Interviewer: What surface does the binder cover on this target, a multi-sensor hybrid histidine kinase from Roseobacter sp. CCS2?

Designer: The minibinder lies across several strands, their neighbouring loops and the flanking helices, including one near the chain's end. Every structure and binding change here is a computational prediction rather than an observation.

Interviewer: The target sequence is: MTEYTTPRGLAELIHNLKVPAVVADAAMDDSPLTIINPAFSKMTGYTSAEMIGRNCRFLQPASGAGPAKDRIRAFLADEARAQGQFVIANERKDGSRFLNLLLLTKLTHPDRAPLIIGSQFDITSRSTRELATYNASLTYDMRLIEKLVTEAGWRMPRADSAMANSLERIAEFEL

The starting binder is: SSKKISPEALDEALNTVREIKAHPEFGIPEDLIVYVAFTSVLKFLLKMTYELMEQLKEEVKKEINK

This is the structural model for those sequences.
């Protein structure tokens, strides 16, 4: 049977995003990274060539990634879940560690296993204002991705600007 | 009321708090931890709202078309 390939234009769209972003392909053995953007390379210190073809668990530090590892595995195995948010410890190429606020979003097509978009934010030395700005950008970027992949016959969770506005209002409260 | 956080959404949010607290060496400030938990809960609430609105739209269309 014809296997459906990655939506045309997705790699270019991901490449141009300001937020760190990657795509893994669950139809391939061990769900390797197939698309990586410059913002993720800058965050991790690895080049695209060093990361393509590898499962992103390689970013986990030797000291341990924490409890998110098991929650991510359960999410990926659960066909009923389309999106999940996690905080996992990662290690940059230079050996420094950071906490990665990871949003995983499944792109589904009836004819194959899903593509998985990972979007990330390093919370280690950032403010709520910086995280709110990231969330607003991410919401916009996810709408662009949704339009592109829907035209190609894929589905993803609907992005919504109301979420970004709510998060900005929450970040302005001094909790 | 119907405003109570579902067990699933609360569990998701508290799991992100536990994940941050598993790495105390990073010293993540409490306001950032709370904000992360809010983003998890808010995302689920907005998803639920859109799903309910879509169901309502379909029922209203059926009633209009009677």
């Amino acid at each position: 049977m014809t296997e459906y390939t990655t939506p045309r234009g997705l790699a270019e769209l991901i490449h141009n995003l300001k937020v760190p972003a990657v795509v893994a392909d669950a139809a391939m053995d061990d769900s390797p990274l197939t698309i990586i953007n410059p913002a993720f390379s800058k965050m991790t210190g690895y080049t695209s060539a060093e990361m393509i073809g590898r499962n992103c668990r390689f970013l986990q530090p030797a000291s341990g990634a924490g409890p998110a590892k098991d929650r991510i595995r359960a999410f990926l195995a659960d066909e009923a879940r389309a999106q999940g948010q996690f905080v996992i410890a990662n290690e940059r190429k230079d050996g420094s560690r950071f906490l990665n606020l990871l949003l995983l979003t499944k792109l589904t097509h009836p004819d194959r296993a899903p593509l998985i978009i990972g979007s990330q934010f390093d919370i280690t030395s950032r403010s709520t204002r910086e995280l709110a700005t990231y969330n607003a950008s991410l919401t916009y970027d996810m709408r662009l991705i949704e339009k592109l992949v829907t035209e190609a016959g894929w589905r993803m969770p609907r992005a919504d600007s109301a979420m970004a506005n709510s998060l900005e209002r929450i970040a302005e409260f001094e909790l | 009321s119907s405003k109570k956080i579902s067990p699933e959404a609360l569990d998701e949010a508290l799991n992100t708090v536990r994940e941050i607290k598993a790495h105390p060496e990073f010293g993540i400030p409490e306001d950032l931890i709370v904000y992360v938990a809010f983003t998890s809960v808010l995302k689920f609430l907005l998803k639920m709202t859109y799903e309910l609105m879509e169901q309502l739209k379909e029922e209203v269309k059926k009633e209009i078309n009677k």

Each variant is compared with the incumbent, the best design so far. What does Glu12Asn do?

Designer: Glu12, in the binder's first helix, forms a salt bridge with target Arg81 and a hydrogen bond to the Gln85 backbone. The variant performs about the same in silico and is set aside. Asparagine only grazes target Arg71 and Arg81, so those polar links seem dispensable.

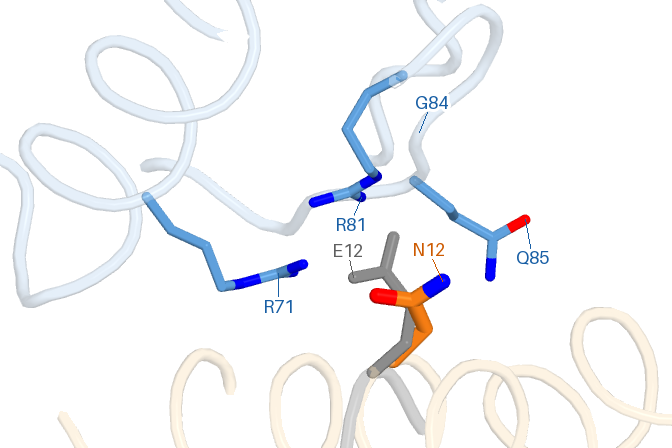
Glu12Asn near target Arg71, Arg81 and Gln85, with the old side chain gray, the new one orange and target residues blue. These views use one predicted model apiece and draw its polar contacts as dashes; the discussion ignores those that don't recur across predictions.

Interviewer: What about Ile20Asp, in the same helix?

Designer: Ile20 rests against target Val87 and Ile123. This mutation is expected to reduce affinity sharply, and no reliable binding arrangement emerges. Pressing a carboxylate into that hydrophobic patch probably costs it water without supplying a partner.

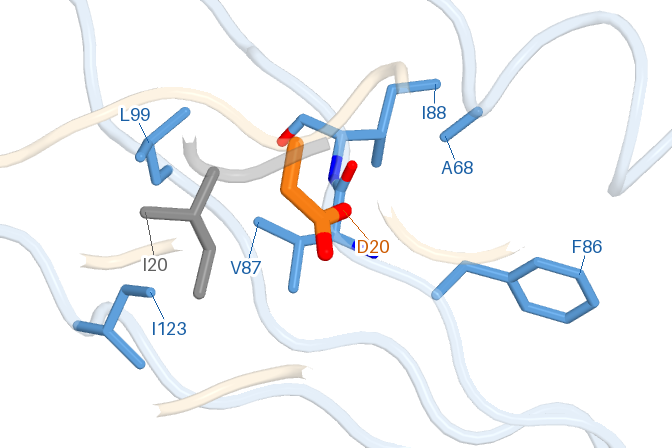
Ile20Asp laid onto the incumbent's pose, near target Val87, Leu99 and Ile123.

Interviewer: And Asn15Trp, Glu19Trp and Glu25Lys together?

Designer: Asn15 touches target Arg71. Glu19 pairs with that arginine, contacts Pro67 and Ala68, and hydrogen-bonds to the Val87 backbone, while Glu25, in the following loop, pairs with target Arg97. The variant underperforms badly in silico. The binder moves, putting Trp15 by target Pro67 and Trp19 by Phe98 and Leu99, and Lys25 finds no lasting partner. The bulky rings may force the move, but no mutation is isolated.

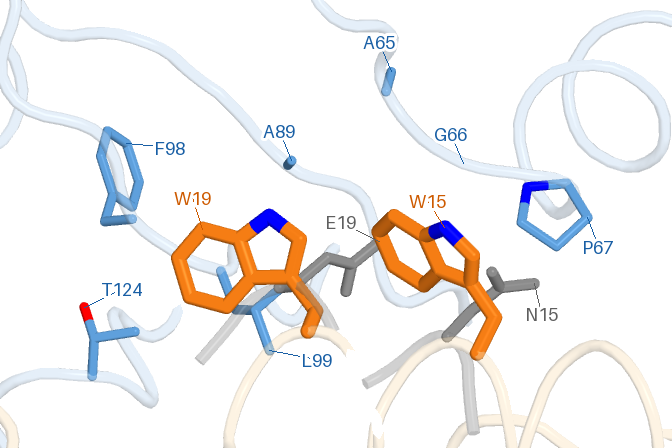
Glu19Trp and Asn15Trp near target Pro67, Phe98 and Leu99, with the old binder laid onto the new pose.

Interviewer: How do Ala22Leu, Glu25Asp and Ser40Gln fare?

Designer: Ala22 touches target Pro67, Glu25 pairs with Arg97, and Ser40, in the binder's second helix, hydrogen-bonds to target Gln85. The combination underperforms in silico. Leu22 and Asp25 keep those partners, while Gln40 touches Gln85 without the hydrogen bond. Crowding at position 22 or 40 is plausible, though unproven.

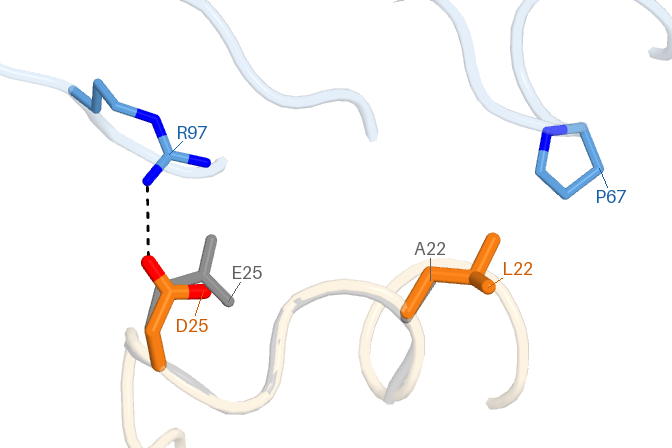
Glu25Asp and Ala22Leu beside target Arg97 and Pro67.

Interviewer: What happens with Arg18Asn, Phe26Gln and Lys43Leu?

Designer: Arg18 only brushes target Pro67. Phe26, in the binder's loop, lies against target Arg97, Phe98, Leu99 and Thr124, and Lys43 hydrogen-bonds to target Gln85 and touches Met163. A large drop in affinity is expected, and the complex cannot be modelled with confidence. Losing the aromatic ring is a reasonable suspect, but the other mutations could contribute.

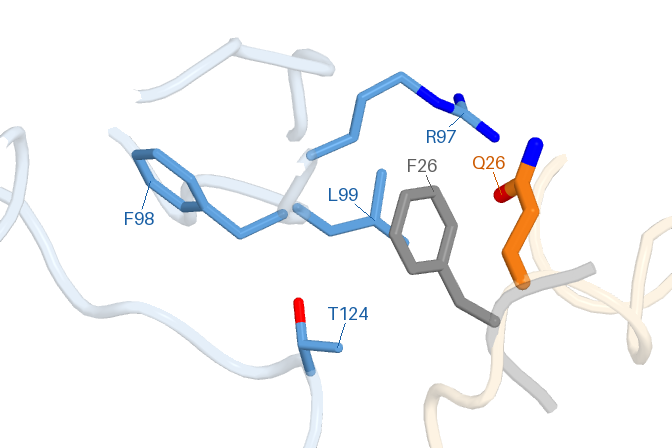
Phe26Gln laid onto the incumbent's pose, among target Arg97, Phe98, Leu99 and Thr124.

Interviewer: And Phe26Leu alone?

Designer: It replaces that same ring with a smaller hydrophobic group, and is expected to reduce affinity. Leucine retains target Phe98 and Leu99 but misses Arg97 and Thr124. Hydrophobicity alone seems insufficient where a broad ring can span the site.

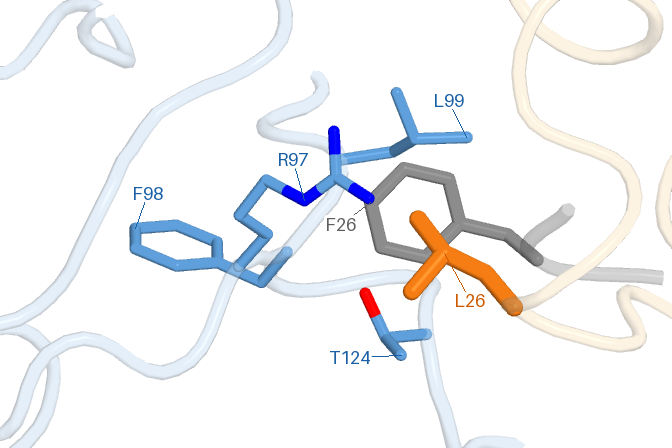
Phe26Leu beside target Arg97, Phe98, Leu99 and Thr124.

Interviewer: What does His23Phe do in that loop?

Designer: His23 hydrogen-bonds to the backbone of target Ala65 and touches Ala89 and Leu99. The variant outperforms the incumbent in silico and replaces it. Phenylalanine gives up the hydrogen bond but lies against target Ala65, Gly66, Ala89 and Leu99. These nonpolar neighbours probably suit it better than they suit a polar imidazole.

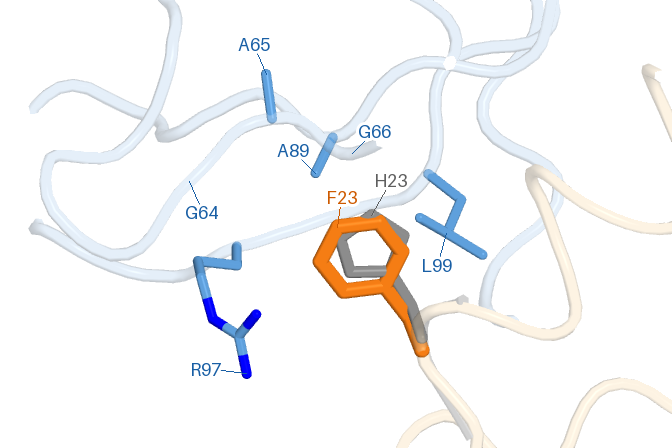
His23Phe among target Ala65, Gly66, Ala89 and Leu99.

Interviewer: What about Ser2Glu?

Designer: Ser2, near the binder's N-terminus, makes no lasting contact with the target. Predicted affinity is essentially unchanged, so serine stays. Glutamate finds no partner either, presumably because it is too far away.

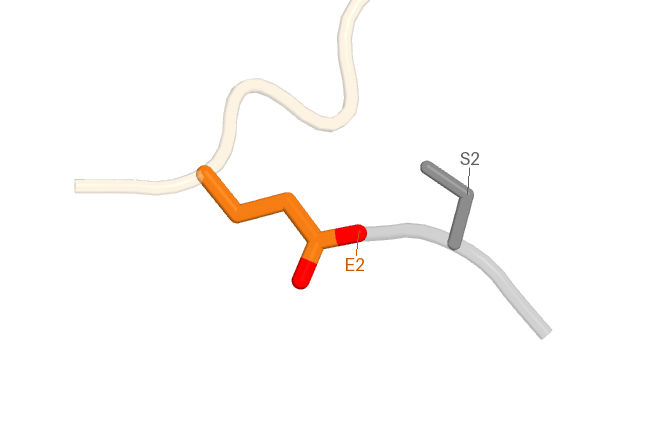
Ser2Glu with the old binder laid onto the new pose and no target residue close enough to draw.

Interviewer: And Leu32Phe?

Designer: Leu32, early in the second helix, sits against target Thr128 and Leu131. In silico, the variant underperforms. The ring additionally reaches target Ile123, Arg126 and Ser127, but the binder repositions and its Ile28 leaves target Leu99, Ile123 and Thr124. The larger side chain apparently gains contacts at the expense of the neighbouring loop's fit.

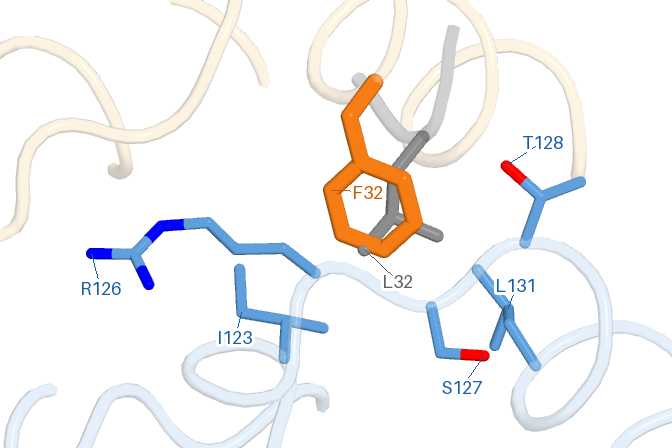
Leu32Phe beside target Ile123, Arg126, Thr128 and Leu131.

Interviewer: What does Glu25Asp do by itself?

Designer: It shortens the side chain that pairs with target Arg97. Little change in affinity is expected, and the incumbent stays. Here aspartate holds no consistent contact, so the salt bridge appears optional. That also points toward Ala22Leu or Ser40Gln as the source of the earlier combination's loss.

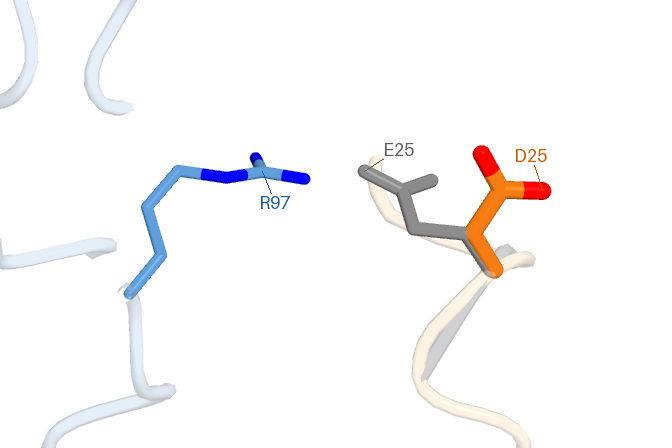
Glu25Asp near target Arg97.

Interviewer: How about Leu46Lys?

Designer: In the incumbent, Leu46 of the second helix touches target Asp160 and Met163. The mutation is expected to enhance affinity greatly and is carried forward. Lysine hydrogen-bonds to the backbone of target Arg158, and the backbones of binder residues 46 and 48 bond to target Ser166. Binder Phe38 also gains target Phe173, and Leu42 gains Ile170. The benefit may come from a closer fit along the target's terminal helix.

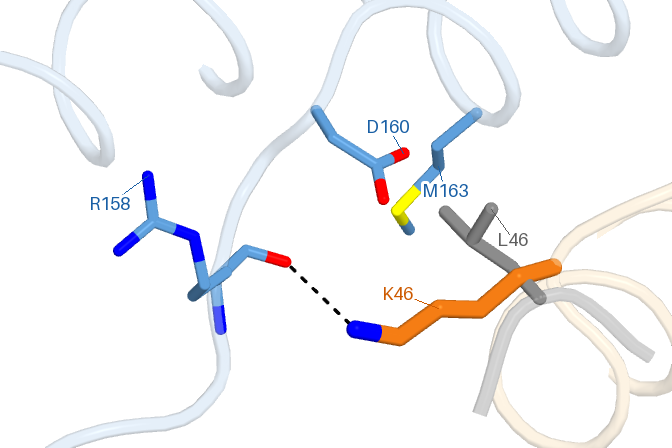
Leu46Lys near target Arg158, Asp160 and Met163.

Interviewer: And Leu52Gln?

Designer: Leu52, in the third helix, has no regular partner on the target. The variant roughly matches the incumbent in silico and is not kept. Glutamine also stays clear of the target, and the contacts that change elsewhere have little apparent net effect.

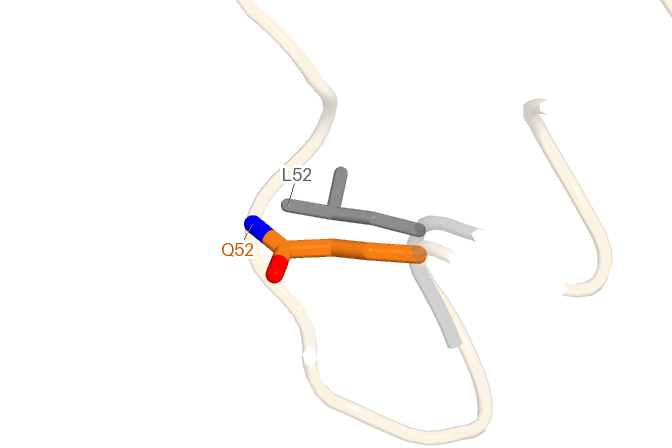
Leu52Gln, with no target residue close enough to draw.

Interviewer: What follows from Lys4Glu, Leu42Arg and Lys46Leu?

Designer: Lys4 is off the interface, Leu42 touches target Ser166, Leu167 and Ile170, and Lys46 bonds to the target at Arg158 and Ser166. Together the mutations outperform the incumbent in silico, and all are carried forward. Glu4 remains unengaged. Arg42 hydrogen-bonds to target Gln85, touches Met163 and bonds through its backbone to Ser166. Leu46 now meets target Ala162 and Asn165, while binder Leu45 gains target Arg169 and Ile170.

Arginine's long stem and polar tip may suit this mixed surface, making the lysine unnecessary, but no mutation can be credited alone. What works at position 46 seems to depend on its neighbours.

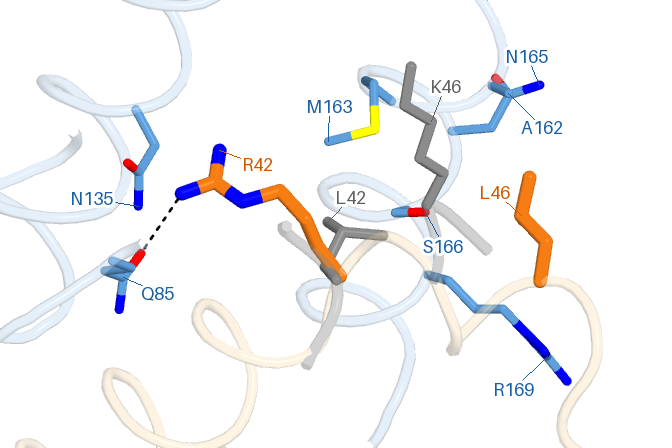
Leu42Arg and Lys46Leu near target Gln85, Ala162, Met163, Asn165 and Ser166.

Interviewer: What about Glu19Ala?

Designer: Glu19 contacts target Pro67, Ala68, Arg71 and Val87, with a salt bridge to the arginine and a hydrogen bond to the valine's backbone. Affinity is expected to stay about level, so glutamate remains. Alanine keeps only the Val87 contact, while binder Tyr50 gains a hydrogen bond to target Glu172. Perhaps glutamate's bonds only just repay the cost of shedding water.

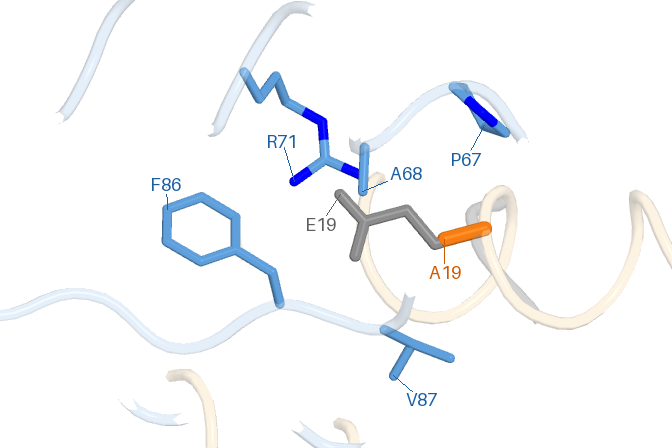
Glu19Ala near target Pro67, Ala68, Arg71 and Val87.

Interviewer: And Leu32His?

Designer: This again replaces the leucine against target Thr128 and Leu131. The variant underperforms by a wide margin in silico. Histidine touches only target Ile123, the binder slides, and its Val34 and Tyr35 lose target Leu175. Both rings tried here displace the binder, suggesting that leucine's shape matters, and histidine's polarity may add to the penalty.

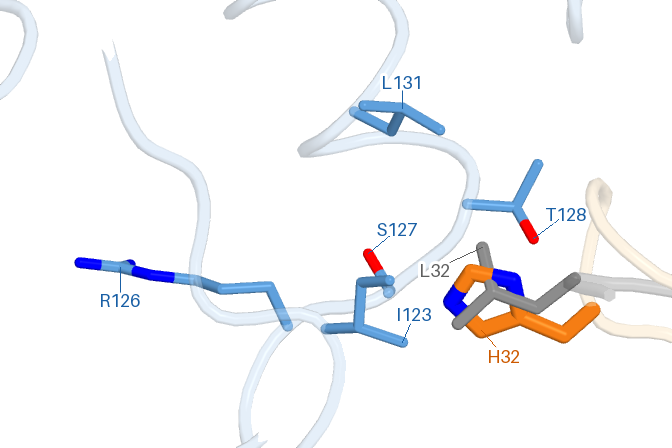
Leu32His near target Ile123, Thr128 and Leu131.

Interviewer: What does Leu45Met do?

Designer: Leu45, in the second helix, touches target Ile170 and bonds to Arg169 through its own backbone. The variant is on a par with the incumbent in silico, so leucine stays. Methionine preserves both interactions and adds target Ser166, suggesting that either nonpolar chain will serve.

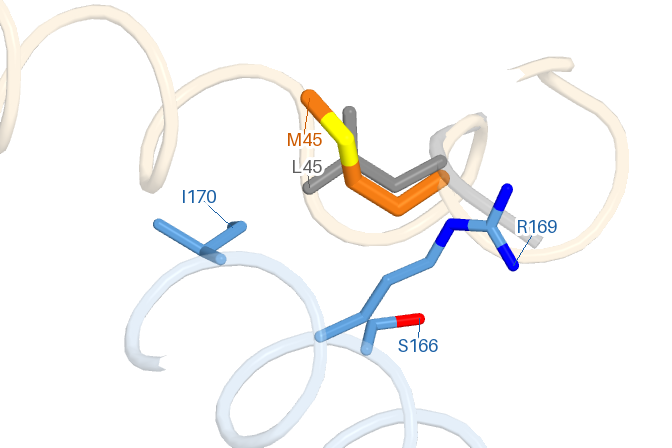
Leu45Met beside target Ser166, Arg169 and Ile170.

Interviewer: Which design is best overall?

Designer: The one carrying Lys4Glu, His23Phe and Leu42Arg, with position 46 back at leucine. It far outperforms the starting binder in silico, and its interface is confidently predicted.

Its sequence is: SSKEISPEALDEALNTVREIKAFPEFGIPEDLIVYVAFTSVRKFLLKMTYELMEQLKEEVKKEINK

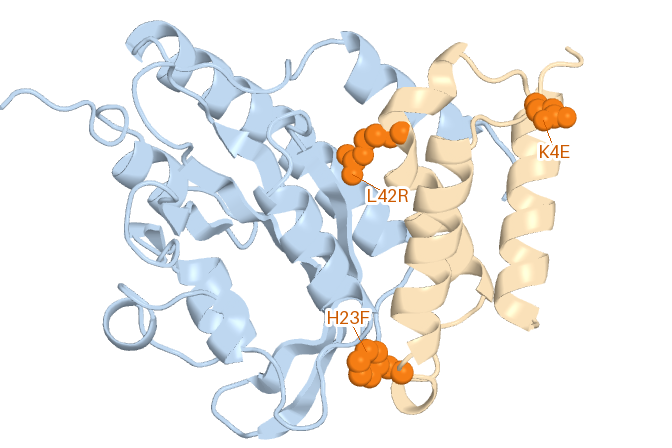
The final complex, with the target pale blue, the binder pale orange and side chains that differ from the start as orange spheres.

Interviewer: So what does this target want from a binder?

Designer: The predictions favor a well-fitted hydrophobic core. That means isoleucine at binder position 20 against target Val87 and Ile123, phenylalanines at 23 and 26 around target Leu99, and leucine at 32 against target Thr128 and Leu131.

They also favor close engagement of the target's terminal helix, either with lysine at binder position 46 or, in the best design, with Arg42 reaching target Gln85 alongside Leu46. Position 45 accepts leucine or methionine. Binder Tyr35, Phe38 and the third helix cover the target's tail, though those contacts are untested individually.

The salt bridges from binder positions 12, 19 and 25 each look expendable. What the predictions advise avoiding is a negative charge at 20, a smaller side chain at 26, a ring at 32, and added bulk that pushes the binder out of place.